A surface that mixes greasy side chains with threonine hydroxyls, acidic groups and exposed backbone poses an awkward chemical problem: a binder has to cover the nonpolar parts while compensating the polar groups it strips of water. That was the problem on a ricin-type beta-trefoil lectin domain-containing protein from Lentzea, here paired with a helical minibinder of 74 residues. All the structures and binding effects that follow were computed, and none was measured.

Target sequence: MTSLRRISAAIALAAAATAFAGAGTSSAAITYDLLRNSHSAKCLDVADGSRDNKTAIVQYTCDASKSHQQWTLEQVGDGSDAVRLKVAHSGKCVDIWDSSQDPTADAIQYTCSATKWNQQFLVETTATGTTKFRARHSGLCLEIDGRNFDNKSKLHQNTCITHRAQEFTIG

Starting binder: MTEPVDPRNPDFSKMNRDRARELFELFRAGGEALAPHRRRVYTLISIRLGVSHRQLAGMSVDELADALMEALRQ

Structure prediction before any mutation:
Amino acid sequence: MTSLRRISAAIALAAAATAFAGAGTSSAAITYDLLRNSHSAKCLDVADGSRDNKTAIVQYTCDASKSHQQWTLEQVGDGSDAVRLKVAHSGKCVDIWDSSQDPTADAIQYTCSATKWNQQFLVETTATGTTKFRARHSGLCLEIDGRNFDNKSKLHQNTCITHRAQEFTIG
Amino acid sequence: MTEPVDPRNPDFSKMNRDRARELFELFRAGGEALAPHRRRVYTLISIRLGVSHRQLAGMSVDELADALMEALRQ
């Protein structure tokens, strides 16, 4: 939040933000989206609903009621259109392990950072209206490992290609 | 008189509220044929305003037009 003007409006904004976050359990309940993989039709999920840093991001049978499958694309806000992918249950971000530049480096949940480019993704819409996520630090694309249709298959980064394992529907 | 809105590739540099309303009316009339293009516009709005695609799907054409104009001011 900005200046002293924001502090006066922040009393109203804090009440509105509380209404956004706190009161929204019943009223603004659809403030999150699922991220559904176009290959498997499964959804991005934090393994076992864990709140711990370094927990794997996987695909799992879609369930909109599970907070560990509920995502917000949060604008980085540095003049780019890059986003953080924030999960509702833990409030943590998709993070490429160890800021690795390597193909097949795992995607995990980790405490959100304002400055880490390995938690920031460029959002690219395909001709069919699906979405690709390109990691800002490496230039690689998020992908479900292998040609897997199974629950718990891991999310990782890999060389960007035209393949449905690298494509997601936001909804 | 302005050029018609092209829902498959809207020109955001020339967008105003009337053109935004027309865009969302075209998306409604076009159904699944225009769904990929509608989703692209929804993604832009979602990222810039922090609203979900589910919230956007429940908005009126007027609300969507206002949301698009606000997203483009970012």

In the starting model, the binder's second helix laid P36 against target T128, R40 against target T125 and I47 against target V83 and V123, while binder R48 formed a salt bridge with target D81. Binder S52 through Q55, running from a loop into the third helix, met target I30 through D33 and the target's terminal I170 and G171. Each variant was made by swapping binder residues in the template, meaning the best design up to that point.

The P36→E variant was predicted to bind far less tightly than the template. The proline ring had rested on target T128, and with glutamate the binder could no longer be placed reliably. A flexible, charged side chain was probably a poor substitute at that compact contact.

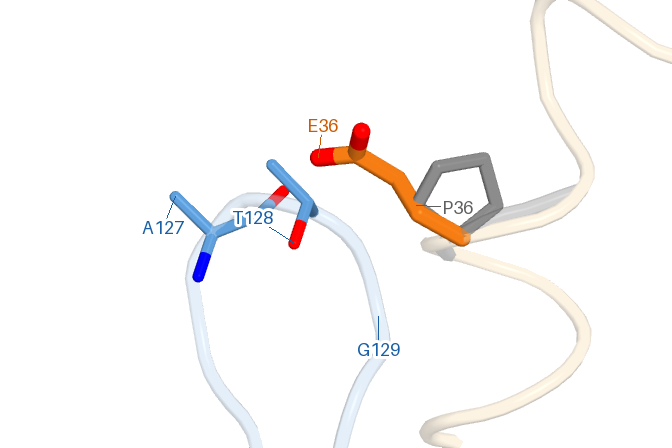
P36→E laid onto the template's pose near target A127, T128 and G129, with the old side chain gray, the new one orange and target residues blue. In every panel, a dashed line is a polar contact in that particular model; the discussion ignores those that don't recur across predictions.

Modelling suggested that R54→I severely hindered recognition. The arginine had packed against target I30 and G171, hydrogen-bonding through its backbone to target D33 and through its side chain to the G171 backbone. In a shifted pose, isoleucine only grazed target Y32, D33 and G171, presumably lacking the reach and polar tip to hold the chain's end.

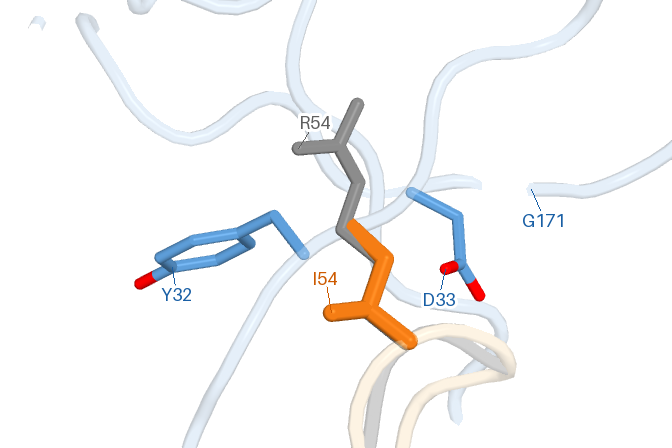
R54→I near target Y32, D33 and G171, with the old binder laid onto the new pose.

For T2→S/V5→I/R28→A, the predicted call was no real change in binding. These positions, in the opening loop and first helix, had no lasting contact with the target before or after. The pose moved, with binder S52 gaining a hydrogen bond to target T31 and binder R54 leaving target I30, and the swaps were not kept.

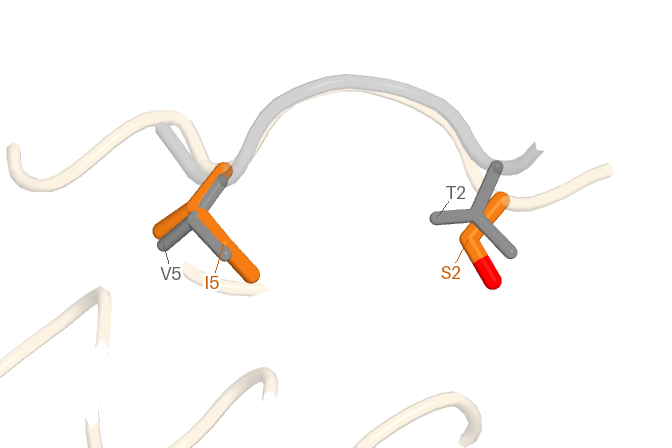
T2→S and V5→I, with the old binder laid onto the new pose and no target residue close enough to draw.

In terms of computed binding, R39→Q/I47→R/R54→K was a large step backward. No dependable pose remained. Binder R39 had only brushed the target, so the likelier culprits were the charge brought against target V83 and V123 and the loss of binder R54's guanidinium group, though the swaps could not be separated.

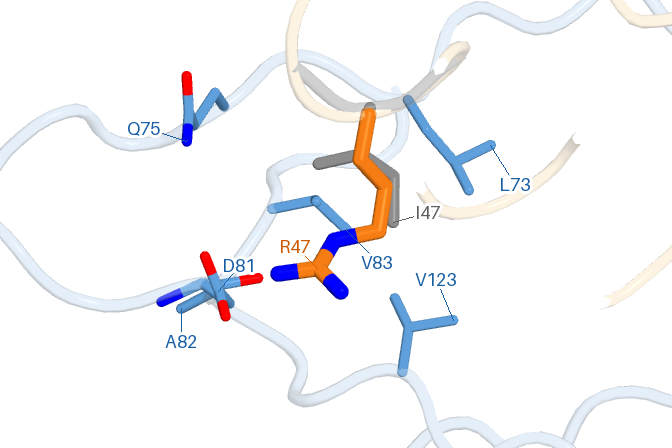
I47→R laid onto the template's pose near target D81, V83 and V123.

The P36→L/R40→N/I47→M variant was expected to bind much more weakly than the template. It altered the second helix's contacts with target T128, T125, V83 and V123 all at once and gave no convincing complex. Keeping binder position 47 hydrophobic was not enough in this company.

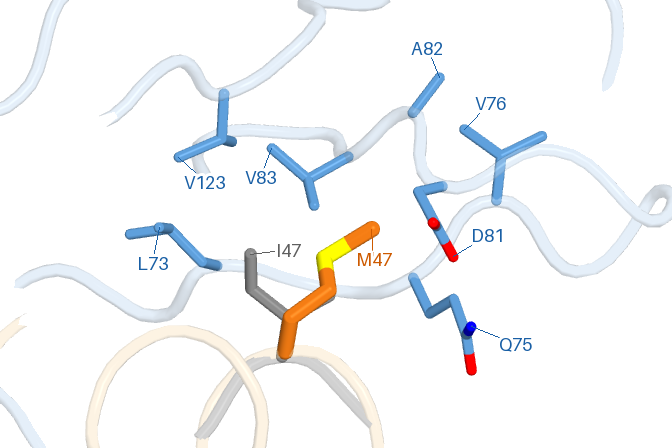
I47→M laid onto the template's pose near target L73, V83 and V123.

The model indicated that T43→S/I47→L/R54→D greatly impaired recognition. Binder T43 had been marginal and leucine was a conservative replacement against the target's valines, yet the binder found no settled position. Aspartate may have been repelled by target D33 and the terminal carboxylate, but it was never tested alone.

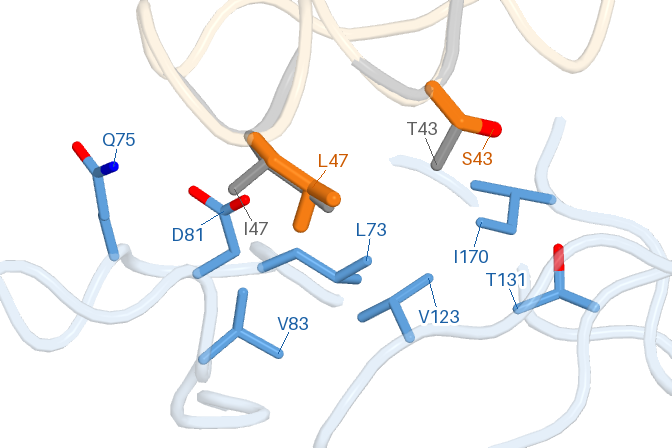
I47→L and T43→S laid onto the template's pose near target V83, V123, T131 and I170.

With P36→Q/I47→T/H53→K, the prediction was sharply reduced binding. Binder H53 had packed against target I170 and hydrogen-bonded to its backbone, while its own backbone engaged target D33. That ring was removed just as two nonpolar contact residues turned more polar, and there was no trustworthy pose from which to apportion blame.

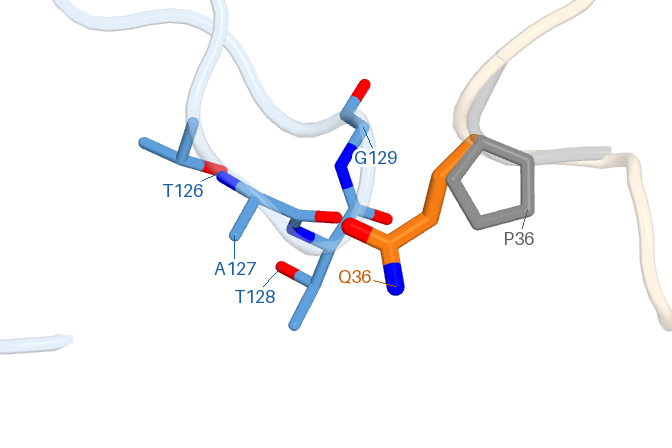
P36→Q laid onto the template's pose near target T126 through G129.

As for modelled binding, S52→H was a step down from the template. The loop serine had sat against target T31 and Y32. Histidine also reached target D33 and T72, hydrogen-bonding to T72 and the backbone of target W71, but the pose shifted and binder R54 left target I30. The contacts did not explain the decline, since that same loss had been tolerated earlier.

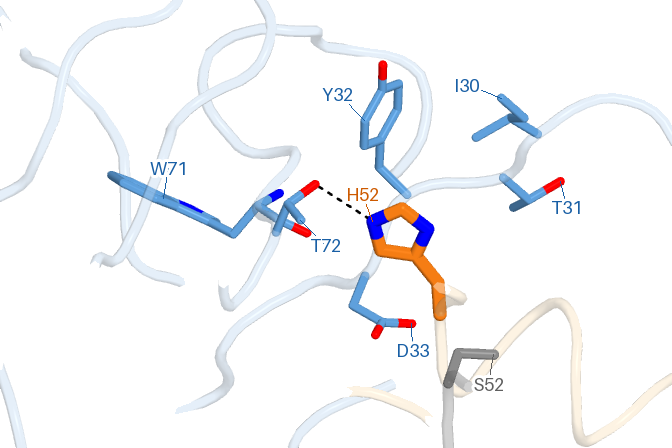
S52→H among target T31, Y32, D33, W71 and T72.

The A57→M variant was predicted to bind about as tightly as the template. Neither side chain at this third-helix position engaged the target steadily, so the added hydrophobic bulk apparently had nothing to cover. The pose shifted without benefit, and the swap was left behind.

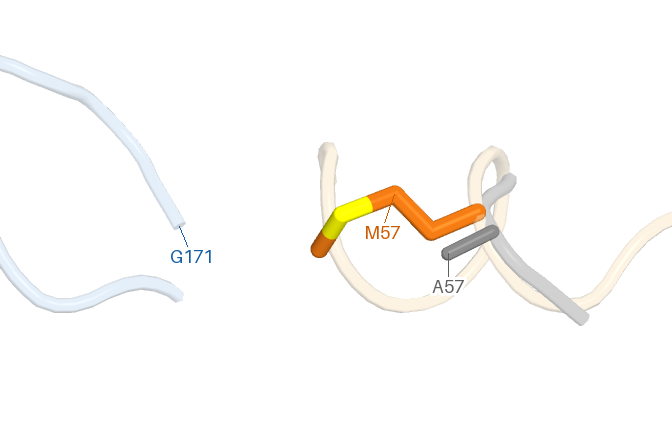
A57→M with target G171.

The calculations suggested that R48→N/R54→Y badly hindered recognition. The swaps removed both the arginine paired with target D81 and the one holding target G171, and no reliable pose emerged. Losing positive charge beside acidic groups was a plausible contributor.

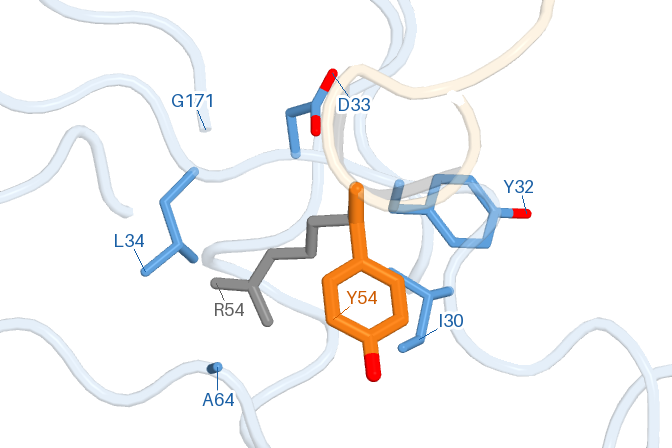
R54→Y laid onto the template's pose near target I30, Y32, D33 and G171.

For P36→N/R48→N, the predicted call was reduced binding. Binder N36 packed against target T128 and G129 and hydrogen-bonded to the T128 backbone, but binder N48 gave up the salt bridge to target D81 and merely skimmed target Q75. The new hydrogen bond may not have repaid the lost charge pair and proline. The starting design remained the template.

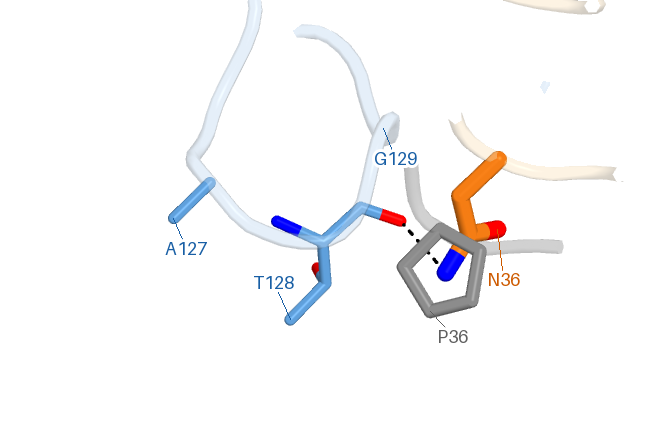
P36→N beside target A127, T128 and G129.

In terms of predicted binding, Q55→A/E63→Y was an improvement over the template. Binder A55 kept the contact with target I30 but let go of target T31, and in the fourth helix tyrosine reached target A16, where glutamate had held nothing. Binder S52 also gained hydrogen bonds to the backbone of target A29 and I30. Trimming the glutamine may have let the loop settle while the ring found a nonpolar surface. Both swaps were carried forward.

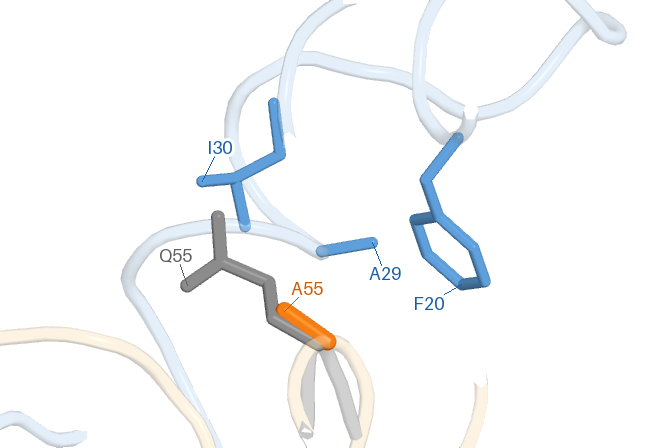
Q55→A near target F20, A29 and I30, with the old binder laid onto the new pose.

The R48→N/Y63→N/D66→E variant was computed to bind less tightly than this new template. Binder position 63 exchanged its packing on target A16 for a glancing contact with target F20, binder S52 lost its new hydrogen bonds, and binder I47 left target L73. Binder R48 was already marginal in this template and position 66 stayed out of contact, which pointed tentatively to the shorter reach of asparagine at position 63.

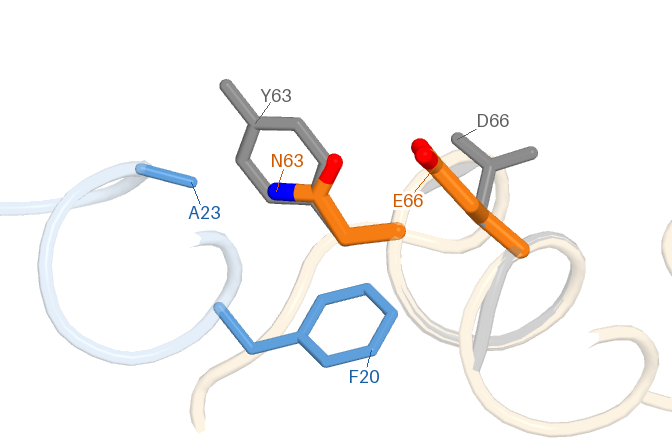
Y63→N and D66→E near target F20 and A23, with the old binder laid onto the new pose.

Modelling suggested that L49→A left recognition essentially unaffected. This second-helix position lost its packing against target L13, but binder R48 regained its salt bridge with target D81 and binder Q74 hydrogen-bonded to target Q75. Gains and losses seemed to cancel, and the template stood.

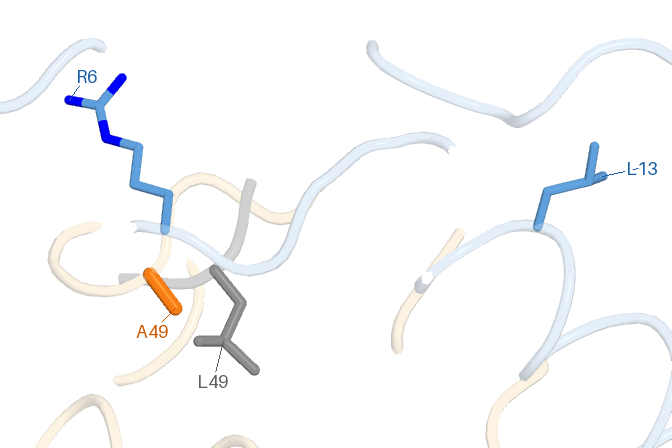
L49→A with target R6 and L13.

With R54→V, the prediction was a steep fall in binding. The arginine had still held target G171 by packing and a hydrogen bond, with its own backbone bonded to target D33, and valine left no credible complex. Like isoleucine, it was probably too short and nonpolar to do that job.

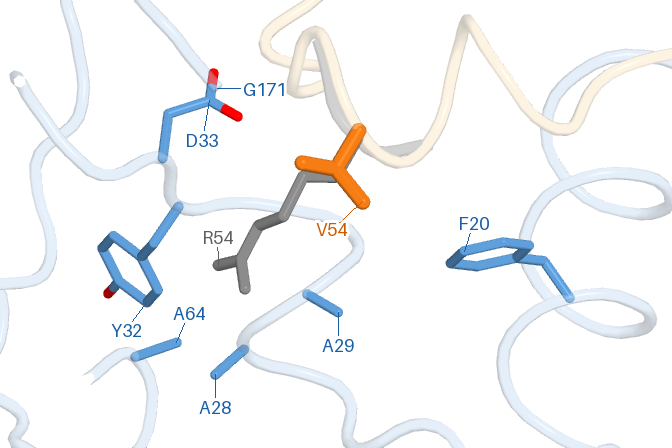
R54→V laid onto the template's pose near target A29, Y32, D33 and G171.

As for computed binding, L49→A/M59→G/Y63→Q was a step up from the template. Binder L49 and the loop residue M59 had both leaned on target L13, which their small replacements largely abandoned. Binder Q63 hydrogen-bonded to the backbone of target A19 and packed against target F20, binder V51 settled on target A16 and F20, and the salt bridge to target D81 returned. Removing bulk plausibly let this target helix seat differently. Since L49→A alone had been neutral, the gain appeared to need at least one of its partners, and all three entered the template.

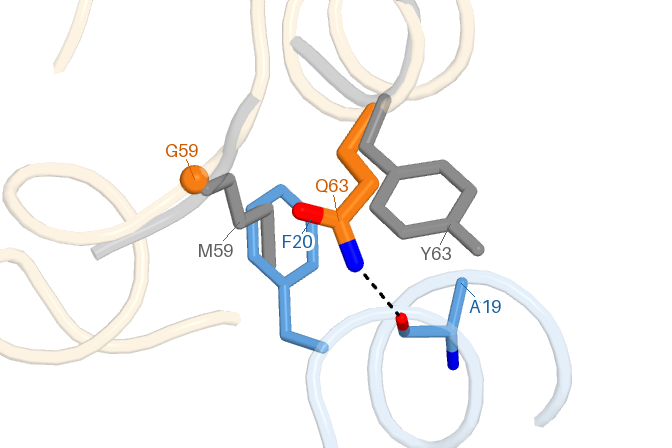
Y63→Q and M59→G near target A19 and F20, with the old binder laid onto the new pose.

The R39→Y variant was predicted to bind more tightly than the template. From the second helix, arginine had rested only on target G129. Tyrosine spread across target T125, G129, T130, T169 and I170 and hydrogen-bonded to target T131 and the I170 backbone. A flat ring tipped with a hydroxyl seemed well suited to this threonine-rich patch, which offered both methyl groups and polar partners. The swap was kept.

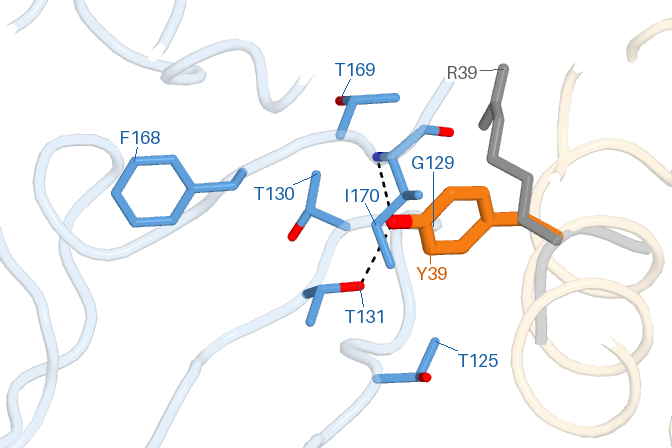
R39→Y among target T125, G129, T130, T131, T169 and I170.

The model indicated that T2→S/Y39→R hindered recognition. The restored arginine only brushed target T128 and G129, forfeiting the ring's packing and hydrogen bonds. Binder position 2 remained away from the interface, so the loss most likely came from removing the tyrosine, and the template was unchanged.

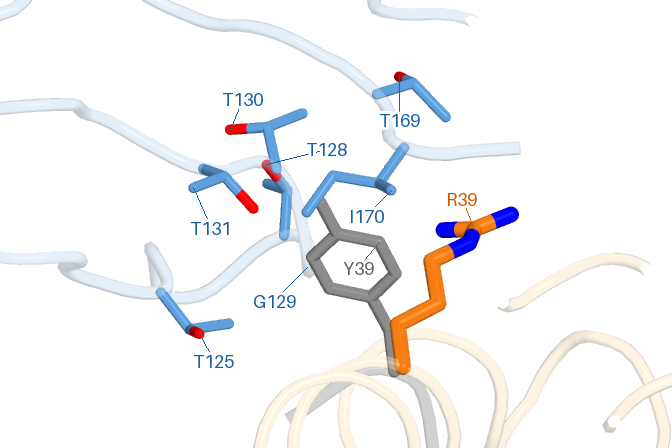
Y39→R near target T128, G129, T131 and I170.

The best design overall carried R39→Y/L49→A/Q55→A/M59→G/E63→Q. It was predicted to bind far better than the starting binder, with a confidently modelled interface.

Final binder: MTEPVDPRNPDFSKMNRDRARELFELFRAGGEALAPHRYRVYTLISIRAGVSHRALAGGSVDQLADALMEALRQ

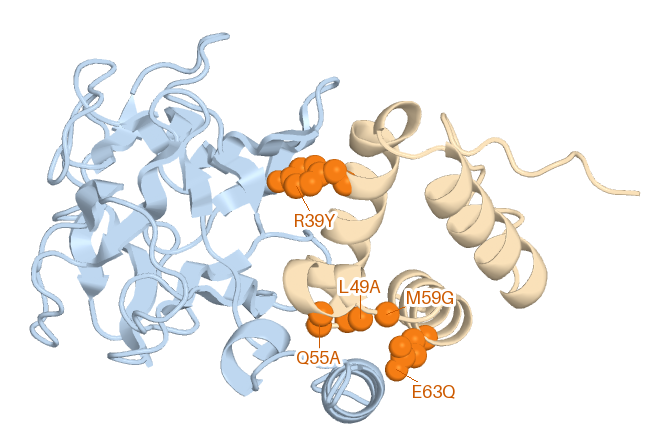
The whole final complex, with the target pale blue, the binder pale orange and the side chains that differ from the start as orange spheres.

The predictions favored a binder whose second helix offered tyrosine at 39 to the threonine-rich patch, proline at 36 to target T128 and, on the evidence of combined swaps, arginine at 40 to target T125, isoleucine at 47 to target V83 and V123, and arginine at 48 to target D81. They favored a small serine at binder position 52, followed by H53 and R54 to hold target D33, I170 and G171. Around target F20 they preferred nonpolar packing from binder V51, A55, L56, L64 and A67, with small residues at 49 and 59 and a glutamine at 63 long enough to reach the target backbone. The things to avoid were glutamate at binder position 36, histidine at 52 and any of the replacements tried for R54, while swaps confined to positions off the interface brought no predicted gain.